The target is an addiction module HigA family antidote from Bacteroidota.

Target sequence: MKRQMRNIHPGEILREEVIYANEISVTDAAEMLGISRQSLNKIIHEKSDITPEMSFRIAKVFGGTADIWANMQTKFNLQLAAEKTRELNLKPFDYKHSA

Starting antibody Fv, numbered sequentially along each chain: VH: QVQLVQSGAEVKKPGASVKVSCKAFGYTSTNQLTHWVRQAPGQGLEWVGWIFSLDDLTRYAQKFQGRVTMTRDTSISTAYMELSRLRSDDTAVYYCARRNLLLFAPREMYWGQGTMVTVSS VL: DIQMTQSPSSVSASVGDRVTIACQASQSITSYLNWYQQRPGKAPQLLIYKASKLQSGVPSRFSGSGSGTDFTLTINSLQPEDFATYYCQQHISSGRTFGGGTKLEIK

Here is the predicted structure of the unmutated complex.
């Protein structure tokens, strides 16, 4: 099966390109970020969103900008929402009809 | 080009302390992890611990807990390892090694040249 | 307290040979395993991280595999510069233990 566009949660990037690539444990990374290991596990296993506050923590410790991390999460969430709303029969409001 | 330069060889008596320094040249990032690894003559590698430069967070191997202290001075890009209550089996070459933690920086690992610490009566 | 057992402790091989070095953890470390090369009189150098990923600048004749407790380092087409001691290291827990090392001697 050919996969052309995958919806990538930013937790995957944090897990693979930051934590694993830097030879640190999840426990170490959590302490560097000032959060619990459990909270970090949820993010890197895509069970929790990267919040705006977490975006700043990740950027400060591991690089990038808060915007980069937050935008990856927003993109993931928008793609998921687009899939869920495709079946709705929503109609555009007609602003010109009142004239 | 990043280079780590360690302090020179030391000869100590049992019960004394030693402090080894590791200075980075060409390194401008503050987000770095400095590991300390030792190797007794003819023996394998042994991890001592690490220090994170951003907030002084440390991790020590259980064997060294209570005898090792790692510190840093970011103003001169230097990390330190102090080992106290020395005994003859602490005789080893002590290496520092650094890896940049920043996502968009090179992920190279740099090693110091090693510092021989000899503990003898 | 995760123990890392390397085997063999030494191996003699000829240039061009394929050499395999094993590393076994006392409990699962998933893929949190590094391989280091240390040439005589030199500091160690990272070869492979996360069990199978080559560090930048490492020749493709080196490869790593495994997960859980059993890991291997393979050197295909052994070269004279590969004469060194090789160490595995786990870092899933705070006790970042090394294996005992495998000395590779060229015949």
């Amino acid at each position: 099966m050919k996969r052309q566009m995958r919806n990538i949660h930013p937790g995957e990037i944090l897990r693979e390109e930051v934590i694993y690539a830097n030879e640190i444990s999840v426990t170490d990374a959590a302490e560097m970020l000032g959060i619990s290991r459990q909270s970090l596990n949820k993010i890197i296993h895509e069970k929790s969103d990267i919040t705006p506050e977490m975006s700043f923590r990740i950027a400060k410790v591991f690089g990038g900008t808060a915007d980069i991390w937050a935008n990856m999460q927003t993109k993931f969430n928008l793609q998921l929402a687009a899939e869920k709303t495709r079946e709705l029969n929503l109609k555009p409001f007609d602003y010109k009809h009142s004239a | 080009q990043v280079q780590l330069v360690q302090s020179g060889a030391e000869v100590k008596k049992p019960g004394a302390s030693v402090k080894v320094s590791c200075k980075a040249f060409g390194y401008t990032s503050t987000n770095q992890l400095t590991h300390w690894v030792r190797q007794a003559p003819g023996q394998g590698l042994e991890w001592v611990g690490w220090i994170f430069s951003l907030d002084d967070l440390t991790r020590y191997a259980q064997k060294f807990q209570g005898r090792v202290t790692m510190t840093r001075d970011t103003s001169i890009s230097t990390a330190y390892m102090e080992l106290s209550r020395l005994r003859s089996d602490d005789t080893a070459v002590y290496y520092c090694a650094r890896r940049n933690l920043l996502l968009f920086a090179p992920r190279e690992m740099y090693w110091g040249q090693g510092t021989m610490v000899t503990v003898s009566s | 307290d995760i123990q890392m057992t390397q085997s063999p402790s030494s191996v003699s091989a000829s240039v061009g040979d394929r050499v395999t070095i094993a590393c076994q953890a006392s409990q699962s470390i998933t893929s949190y395993l590094n391989w280091y090369q240390q040439r005589p009189g030199k500091a160690p150098q990272l070869l492979i991280y996360k069990a199978s990923k080559l560090q930048s600048g490492v020749p493709s004749r080196f490869s790593g595999s495994g997960s859980g407790t059993d890991f291997t380092l393979t050197i295909n087409s052994l070269q004279p510069e590969d004469f060194a001691t090789y160490y595995c290291q786990q870092h899933i827990s705070s006790g970042r233990t090394f294996g005992g090392g495998t000395k590779l001697e060229i015949k």

Every structure and every effect on binding described here is computed by a model, not measured.

How does the starting design respond to heavy-chain N31Y/L101H?

Prediction: A loss, so the starting design stays. Heavy-chain Asn31 normally hydrogen bonds to the backbone of target Lys60 and Val61. Heavy-chain Leu101 rests against target Asn22 and Met32, with its backbone bonded to Asn22. The variant cannot be placed reliably on the target, so crowding by either new ring is only a possible cause.

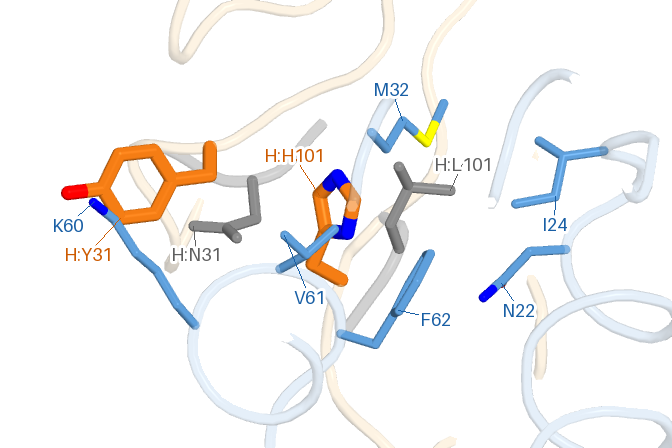
Heavy-chain N31Y/L101H is overlaid on the earlier pose near target Asn22, Met32, Lys60 and Val61, with old side chains gray, new ones orange and target residues blue. Dashes in these pictures mark polar contacts in a single prediction; a bond that most other predictions lack is treated as absent in the text.

What does heavy-chain R107K do alongside light-chain S93G?

Prediction: The pair is expected to enhance affinity, and both edits carry forward. Heavy-chain Arg107 touches target Ala21 and hydrogen bonds to the Glu17 backbone, whereas the shorter lysine keeps the charge and bonds to target Asn22. Light-chain Ser93 has no stable contact, and glycine only grazes target Ser25 and Asp28. Either edit could be responsible.

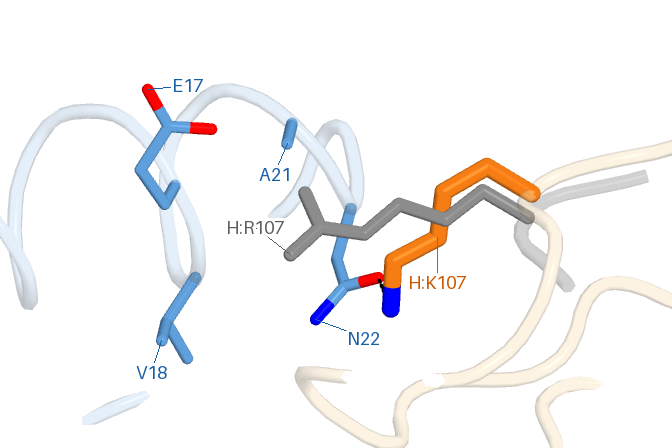
Heavy-chain R107K is shown with target Glu17, Val18, Ala21 and Asn22.

How does heavy-chain F52I/R99N compare with the best design so far?

Prediction: It is far less likely to bind, by the model, and is set aside. The edits remove an aromatic ring lying against target Met32 and Val61, and an arginine that forms a salt bridge with target Glu23 and bonds to the Ala21 backbone. The new arrangement is uncertain, but neutral asparagine cannot replace that charge pairing.

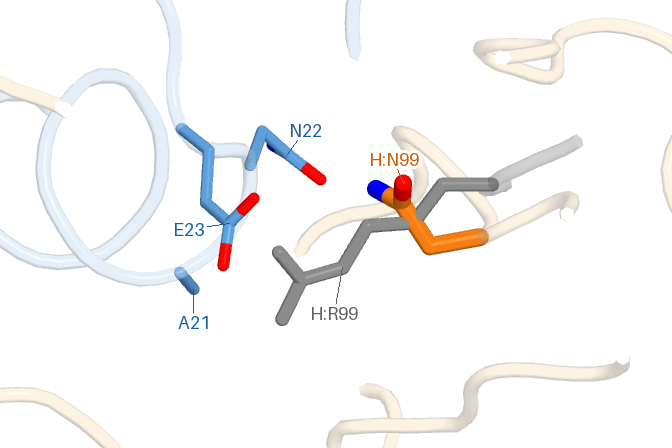
Heavy-chain R99N appears beside target Ala21, Asn22 and Glu23.

What happens with heavy-chain K107L and light-chain R96G?

Prediction: The effect is negative, and neither edit is kept. Leucine still touches target Asn22 but cannot donate lysine's hydrogen bond, while glycine gives up arginine's bond to the target Glu23 backbone. Heavy-chain Arg99 and Leu101 also lose their bonds to target Ala21 and Asn22, suggesting that these polar contacts depend on one another.

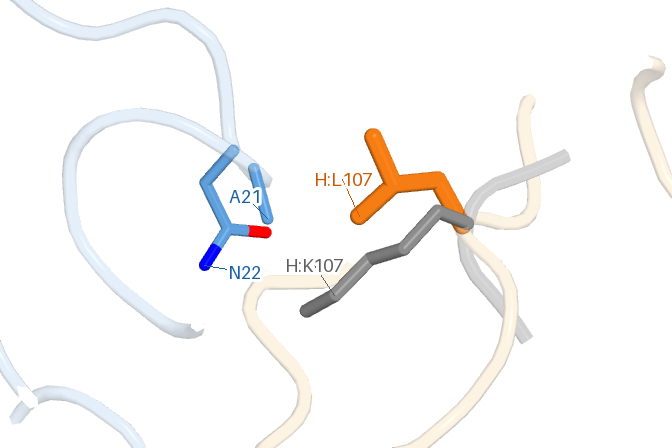
Heavy-chain K107L is drawn with target Ala21 and Asn22.

And with heavy-chain R99N/K107Y?

Prediction: This variant is expected to reduce affinity and is dropped. Heavy-chain Asn99 only brushes target Asn22, and the salt bridge from this position to target Glu23 is gone. Heavy-chain Tyr107 lies against both target residues, but its packing apparently does not make up for the lost charges and hydrogen bonds.

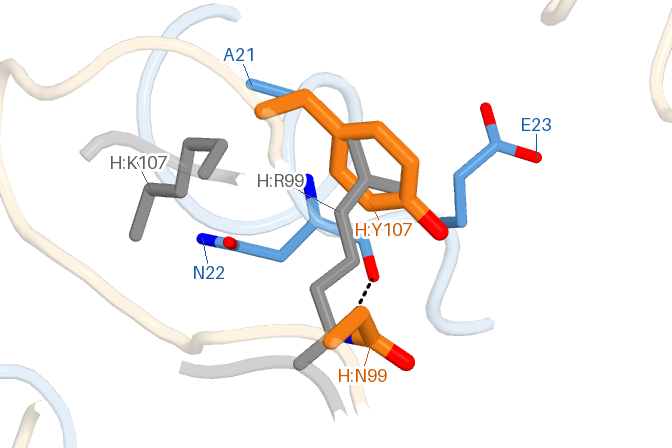
Heavy-chain R99N/K107Y is shown near target Ala21, Asn22 and Glu23.

What is the effect of heavy-chain R59S with light-chain Y32H?

Prediction: A loss, leaving the best design so far unchanged. Arg59, in the second heavy-chain binding loop, forms salt bridges with target Asp28 and Glu31, and the short, neutral serine holds neither. Histidine preserves tyrosine's contact with target Tyr20. The missing bridges are the more visible explanation, though the edits are not tested separately.

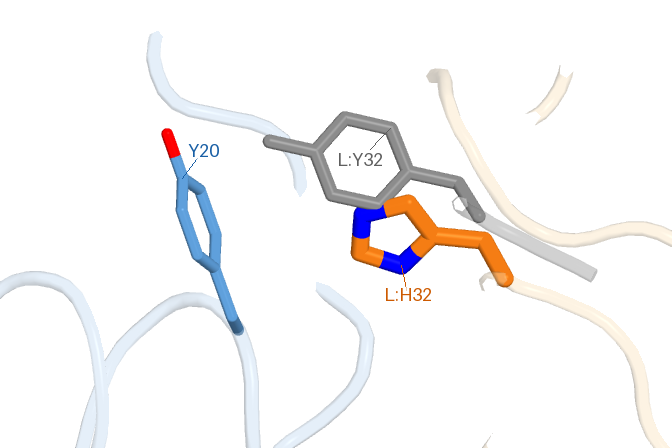
Light-chain Y32H appears next to target Tyr20.

How does heavy-chain R59F fare with light-chain R96W?

Prediction: The effect is strongly negative, and both edits are discarded. One arginine pairs with target Asp28 and Glu31, and the other hydrogen bonds to the target Glu23 backbone. Bulky neutral rings probably suit this acidic surface poorly, although the model offers no dependable structure for the variant.

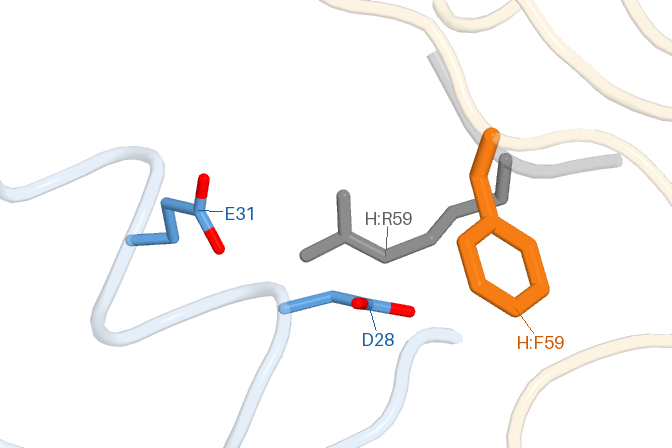
Heavy-chain R59F is overlaid on the earlier pose beside target Asp28 and Glu31.

What about heavy-chain S29F with light-chain H91Q?

Prediction: The model rates it less likely to bind, so it is not kept. Neither serine nor phenylalanine at heavy-chain position 29 holds a target contact, and light-chain Gln91 touches target Glu23 as histidine does. Elsewhere, light-chain Tyr36 gains a bond to Glu23 while heavy-chain Leu54 leaves target Val61. These mixed changes do not clearly explain the result.

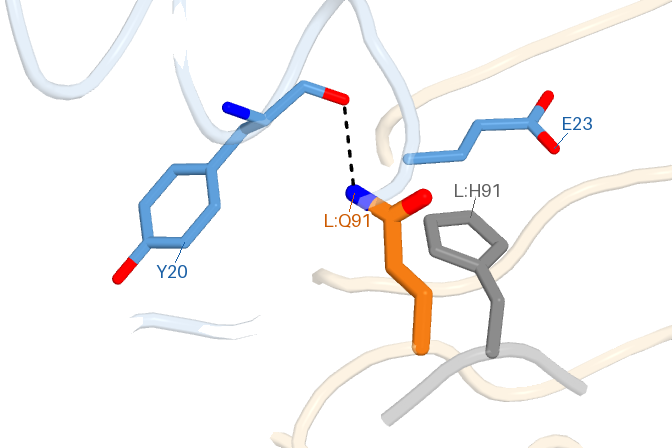
Light-chain H91Q is drawn with target Tyr20 and Glu23.

What follows from heavy-chain R99G/L101D?

Prediction: A large loss, and neither edit stays. Glycine removes the arginine salt bridge to target Glu23, and aspartate puts a negative charge where leucine meets target Asn22, Met32 and Phe62. No trustworthy pose emerges, but losing a charge pair and burying an acid among nonpolar groups could both be costly.

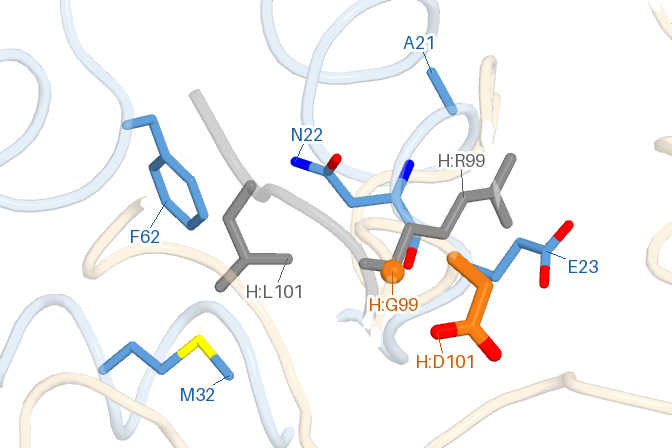
Heavy-chain R99G/L101D is overlaid on the earlier pose with target Ala21, Asn22, Glu23, Met32 and Phe62.

How does light-chain Y32V/S94Y compare?

Prediction: Affinity is expected to fall, so the variant is set aside. Light-chain Tyr32 leans on target Tyr20, and light-chain Ser94 hydrogen bonds to target Asp28. Neither replacement maintains a contact. Valine may be too short to reach the target ring, and tyrosine too large to put its hydroxyl where serine's sits.

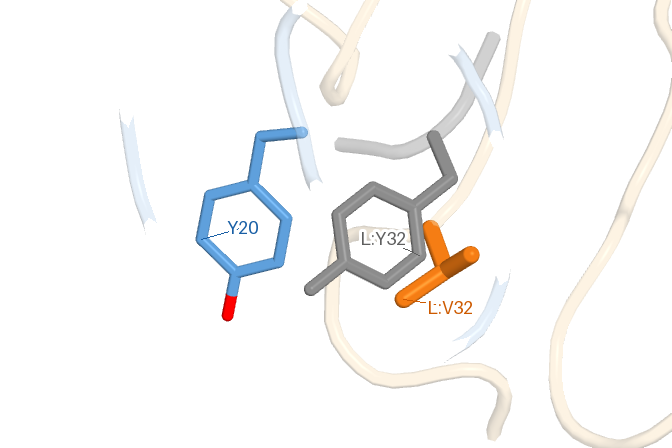
Light-chain Y32V is shown beside target Tyr20.

What does heavy-chain L33D/K107L do?

Prediction: Binding becomes much less likely, by the model, and the pair is dropped. Heavy-chain Leu33 lightly touches target Ile24 and Met32, a nonpolar setting that probably disfavors aspartate. The other edit again removes the amine that bonds to target Asn22. The variant's placement is too uncertain to confirm either explanation.

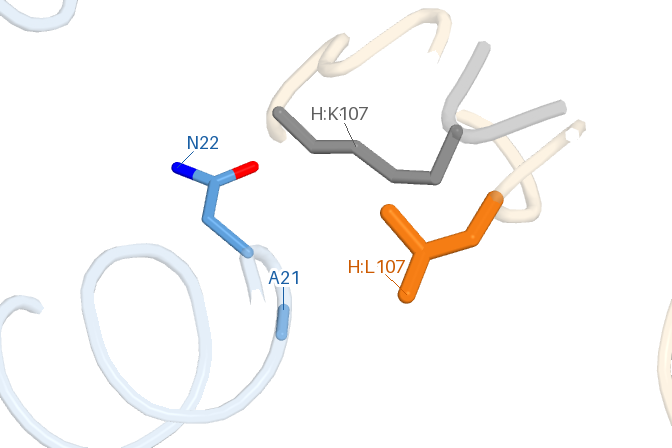
Heavy-chain K107L is overlaid on the earlier pose near target Ala21 and Asn22.

What happens when heavy-chain M109R joins light-chain G93L?

Prediction: A gain, making this the best design so far. Heavy-chain Met109 has no lasting target contact, whereas arginine forms a salt bridge with target Glu23, which also gains a hydrogen bond from light-chain Tyr36. Light-chain Leu93 bonds through its backbone to target Ser25, which glycine merely skims. Added charge pairing and a less flexible loop may both contribute.

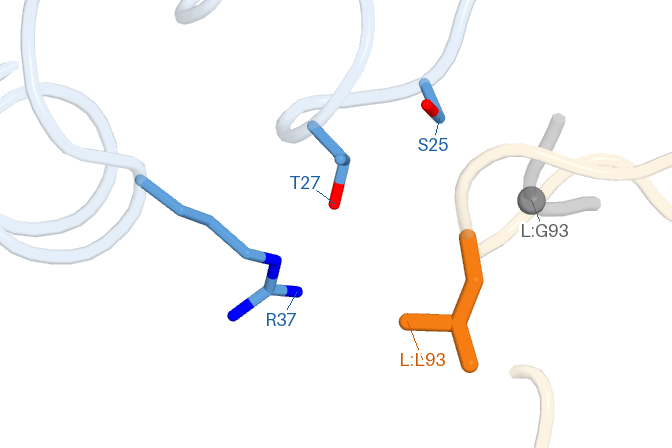
Light-chain G93L appears with target Ser25, Thr27 and Arg37.

And when heavy-chain F52I joins light-chain H91K?

Prediction: The pair is expected to reduce affinity sharply and is not kept. Heavy-chain Phe52 covers target Met32 and Val61, while light-chain His91 touches target Glu23 and bonds to the Ile24 backbone. The new contacts cannot be read with confidence. Both variants containing F52I suffer large losses, which suggests a role for the ring without isolating it.

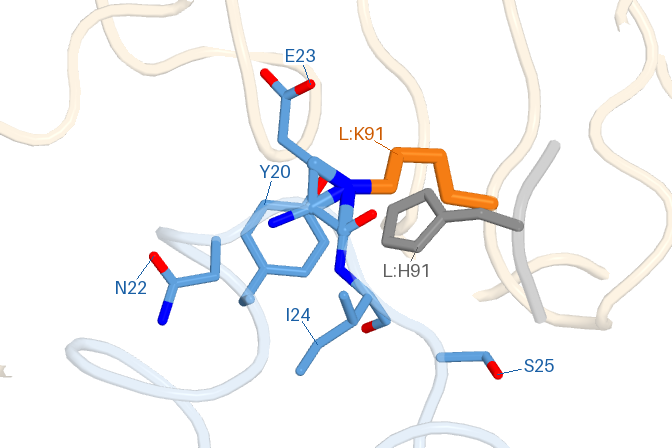
Light-chain H91K is drawn among target Tyr20, Asn22, Glu23, Ile24 and Ser25.

What is the effect of light-chain K53R/L93N?

Prediction: The effect is positive, and both edits carry forward. Light-chain Lys53 scarcely reaches target Glu16, but arginine forms a salt bridge with it and rests on target Tyr20, plausibly helped by its longer reach and flat tip. Light-chain Lys50 gives up its own bridge to Glu16, and light-chain Asn93 retains the backbone bond to target Ser25. Farther off, heavy-chain Trp50 gains a bond to target Asp28, and heavy-chain Leu103 settles against target Glu17 and Val18. The credit belongs to the pair.

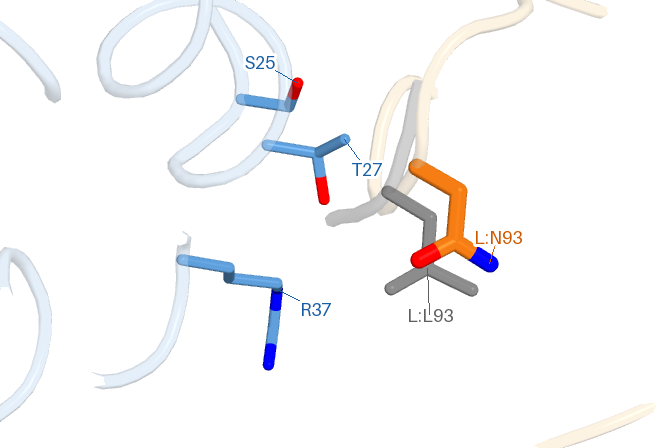
Light-chain L93N is shown with target Ser25, Thr27 and Arg37.

How does heavy-chain N100R fare with light-chain R53Y?

Prediction: A large loss, so the best design so far stands. Tyrosine only grazes target Glu16, losing arginine's salt bridge and its contact with target Tyr20. Heavy-chain position 100 hardly meets target Asn22 before or after. However, neighboring Leu102, Leu103 and Phe104 lose contacts with target Phe62, Glu17 and Gly64, respectively, so this heavy-chain loop may also be disturbed.

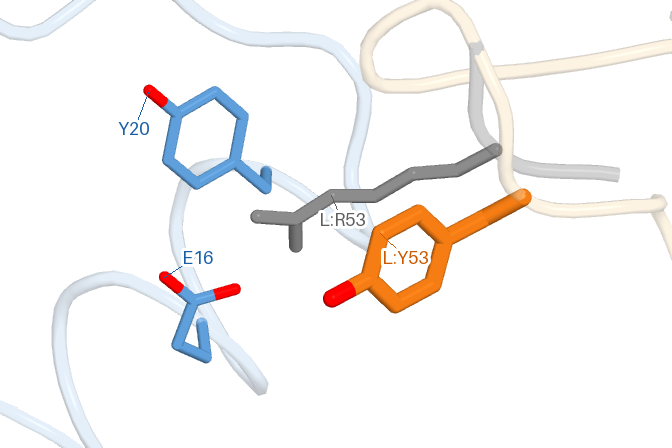
Light-chain R53Y appears beside target Glu16 and Tyr20.

What about heavy-chain L102Y with light-chain Y32N?

Prediction: Lower affinity is expected, and neither edit is kept. Heavy-chain Tyr102 touches target Gly63 instead of leucine's partner, Phe62, and heavy-chain Leu103 and Phe104 lose some packing. Light-chain Asn32 does not maintain the contact with target Tyr20. Poorer nonpolar contact at either site could account for the result.

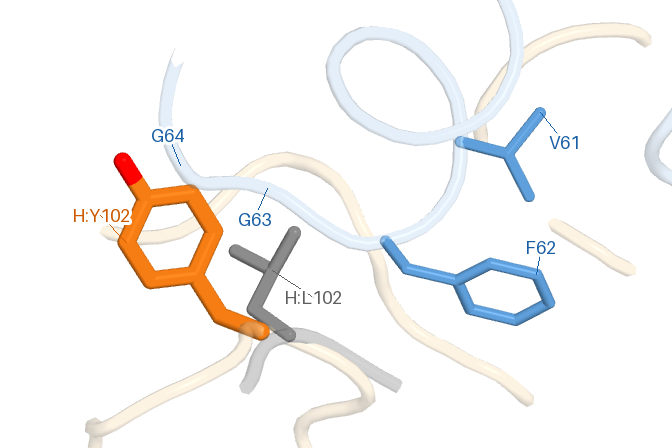
Heavy-chain L102Y is drawn with target Val61, Phe62, Gly63 and Gly64.

Which design is best overall?

It combines heavy-chain R107K/M109R with light-chain K53R/S93N. The model rates it far more likely to bind than the starting design, with moderate confidence in the interface.

Its sequence is: VH: QVQLVQSGAEVKKPGASVKVSCKAFGYTSTNQLTHWVRQAPGQGLEWVGWIFSLDDLTRYAQKFQGRVTMTRDTSISTAYMELSRLRSDDTAVYYCARRNLLLFAPKERYWGQGTMVTVSS VL: DIQMTQSPSSVSASVGDRVTIACQASQSITSYLNWYQQRPGKAPQLLIYKASRLQSGVPSRFSGSGSGTDFTLTINSLQPEDFATYYCQQHINSGRTFGGGTKLEIK

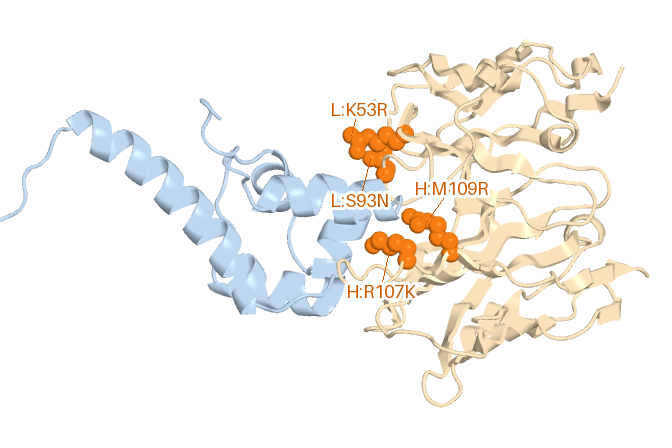
The whole final complex has the target in pale blue and the binder in pale orange, with side chains that differ from the start as orange spheres.

What does this target want from a binder?

The predictions favor positive charges facing its acidic residues: heavy-chain Arg99 and Arg109 at target Glu23, heavy-chain Arg59 at target Asp28 and Glu31, and light-chain Arg53 at target Glu16. Nearby, they favor hydrogen bond donors, with heavy-chain Lys107 at target Asn22 and light-chain Arg96 at the Glu23 backbone. Light-chain position 93 reaches target Ser25 through its backbone and accepts leucine or asparagine.

They also favor nonpolar and aromatic packing. Heavy-chain Trp50, Phe52 and leucines 101 to 103 cover the surface around target Val18, Met32, Val61 and Phe62, with small, polar heavy-chain Asn31 bonding to the adjacent target backbone. Light-chain Tyr32 supplies a ring against target Tyr20.

The predictions argue against neutralizing the salt-bridging arginines, putting acids near target Met32, or removing the rings at heavy-chain position 52 and light-chain positions 32 and 91. Extra positive charge is not enough on its own, since the variants carrying heavy-chain Arg100 or light-chain Lys91 fare much worse. Because every variant pairs two edits, these preferences at single positions remain inferences.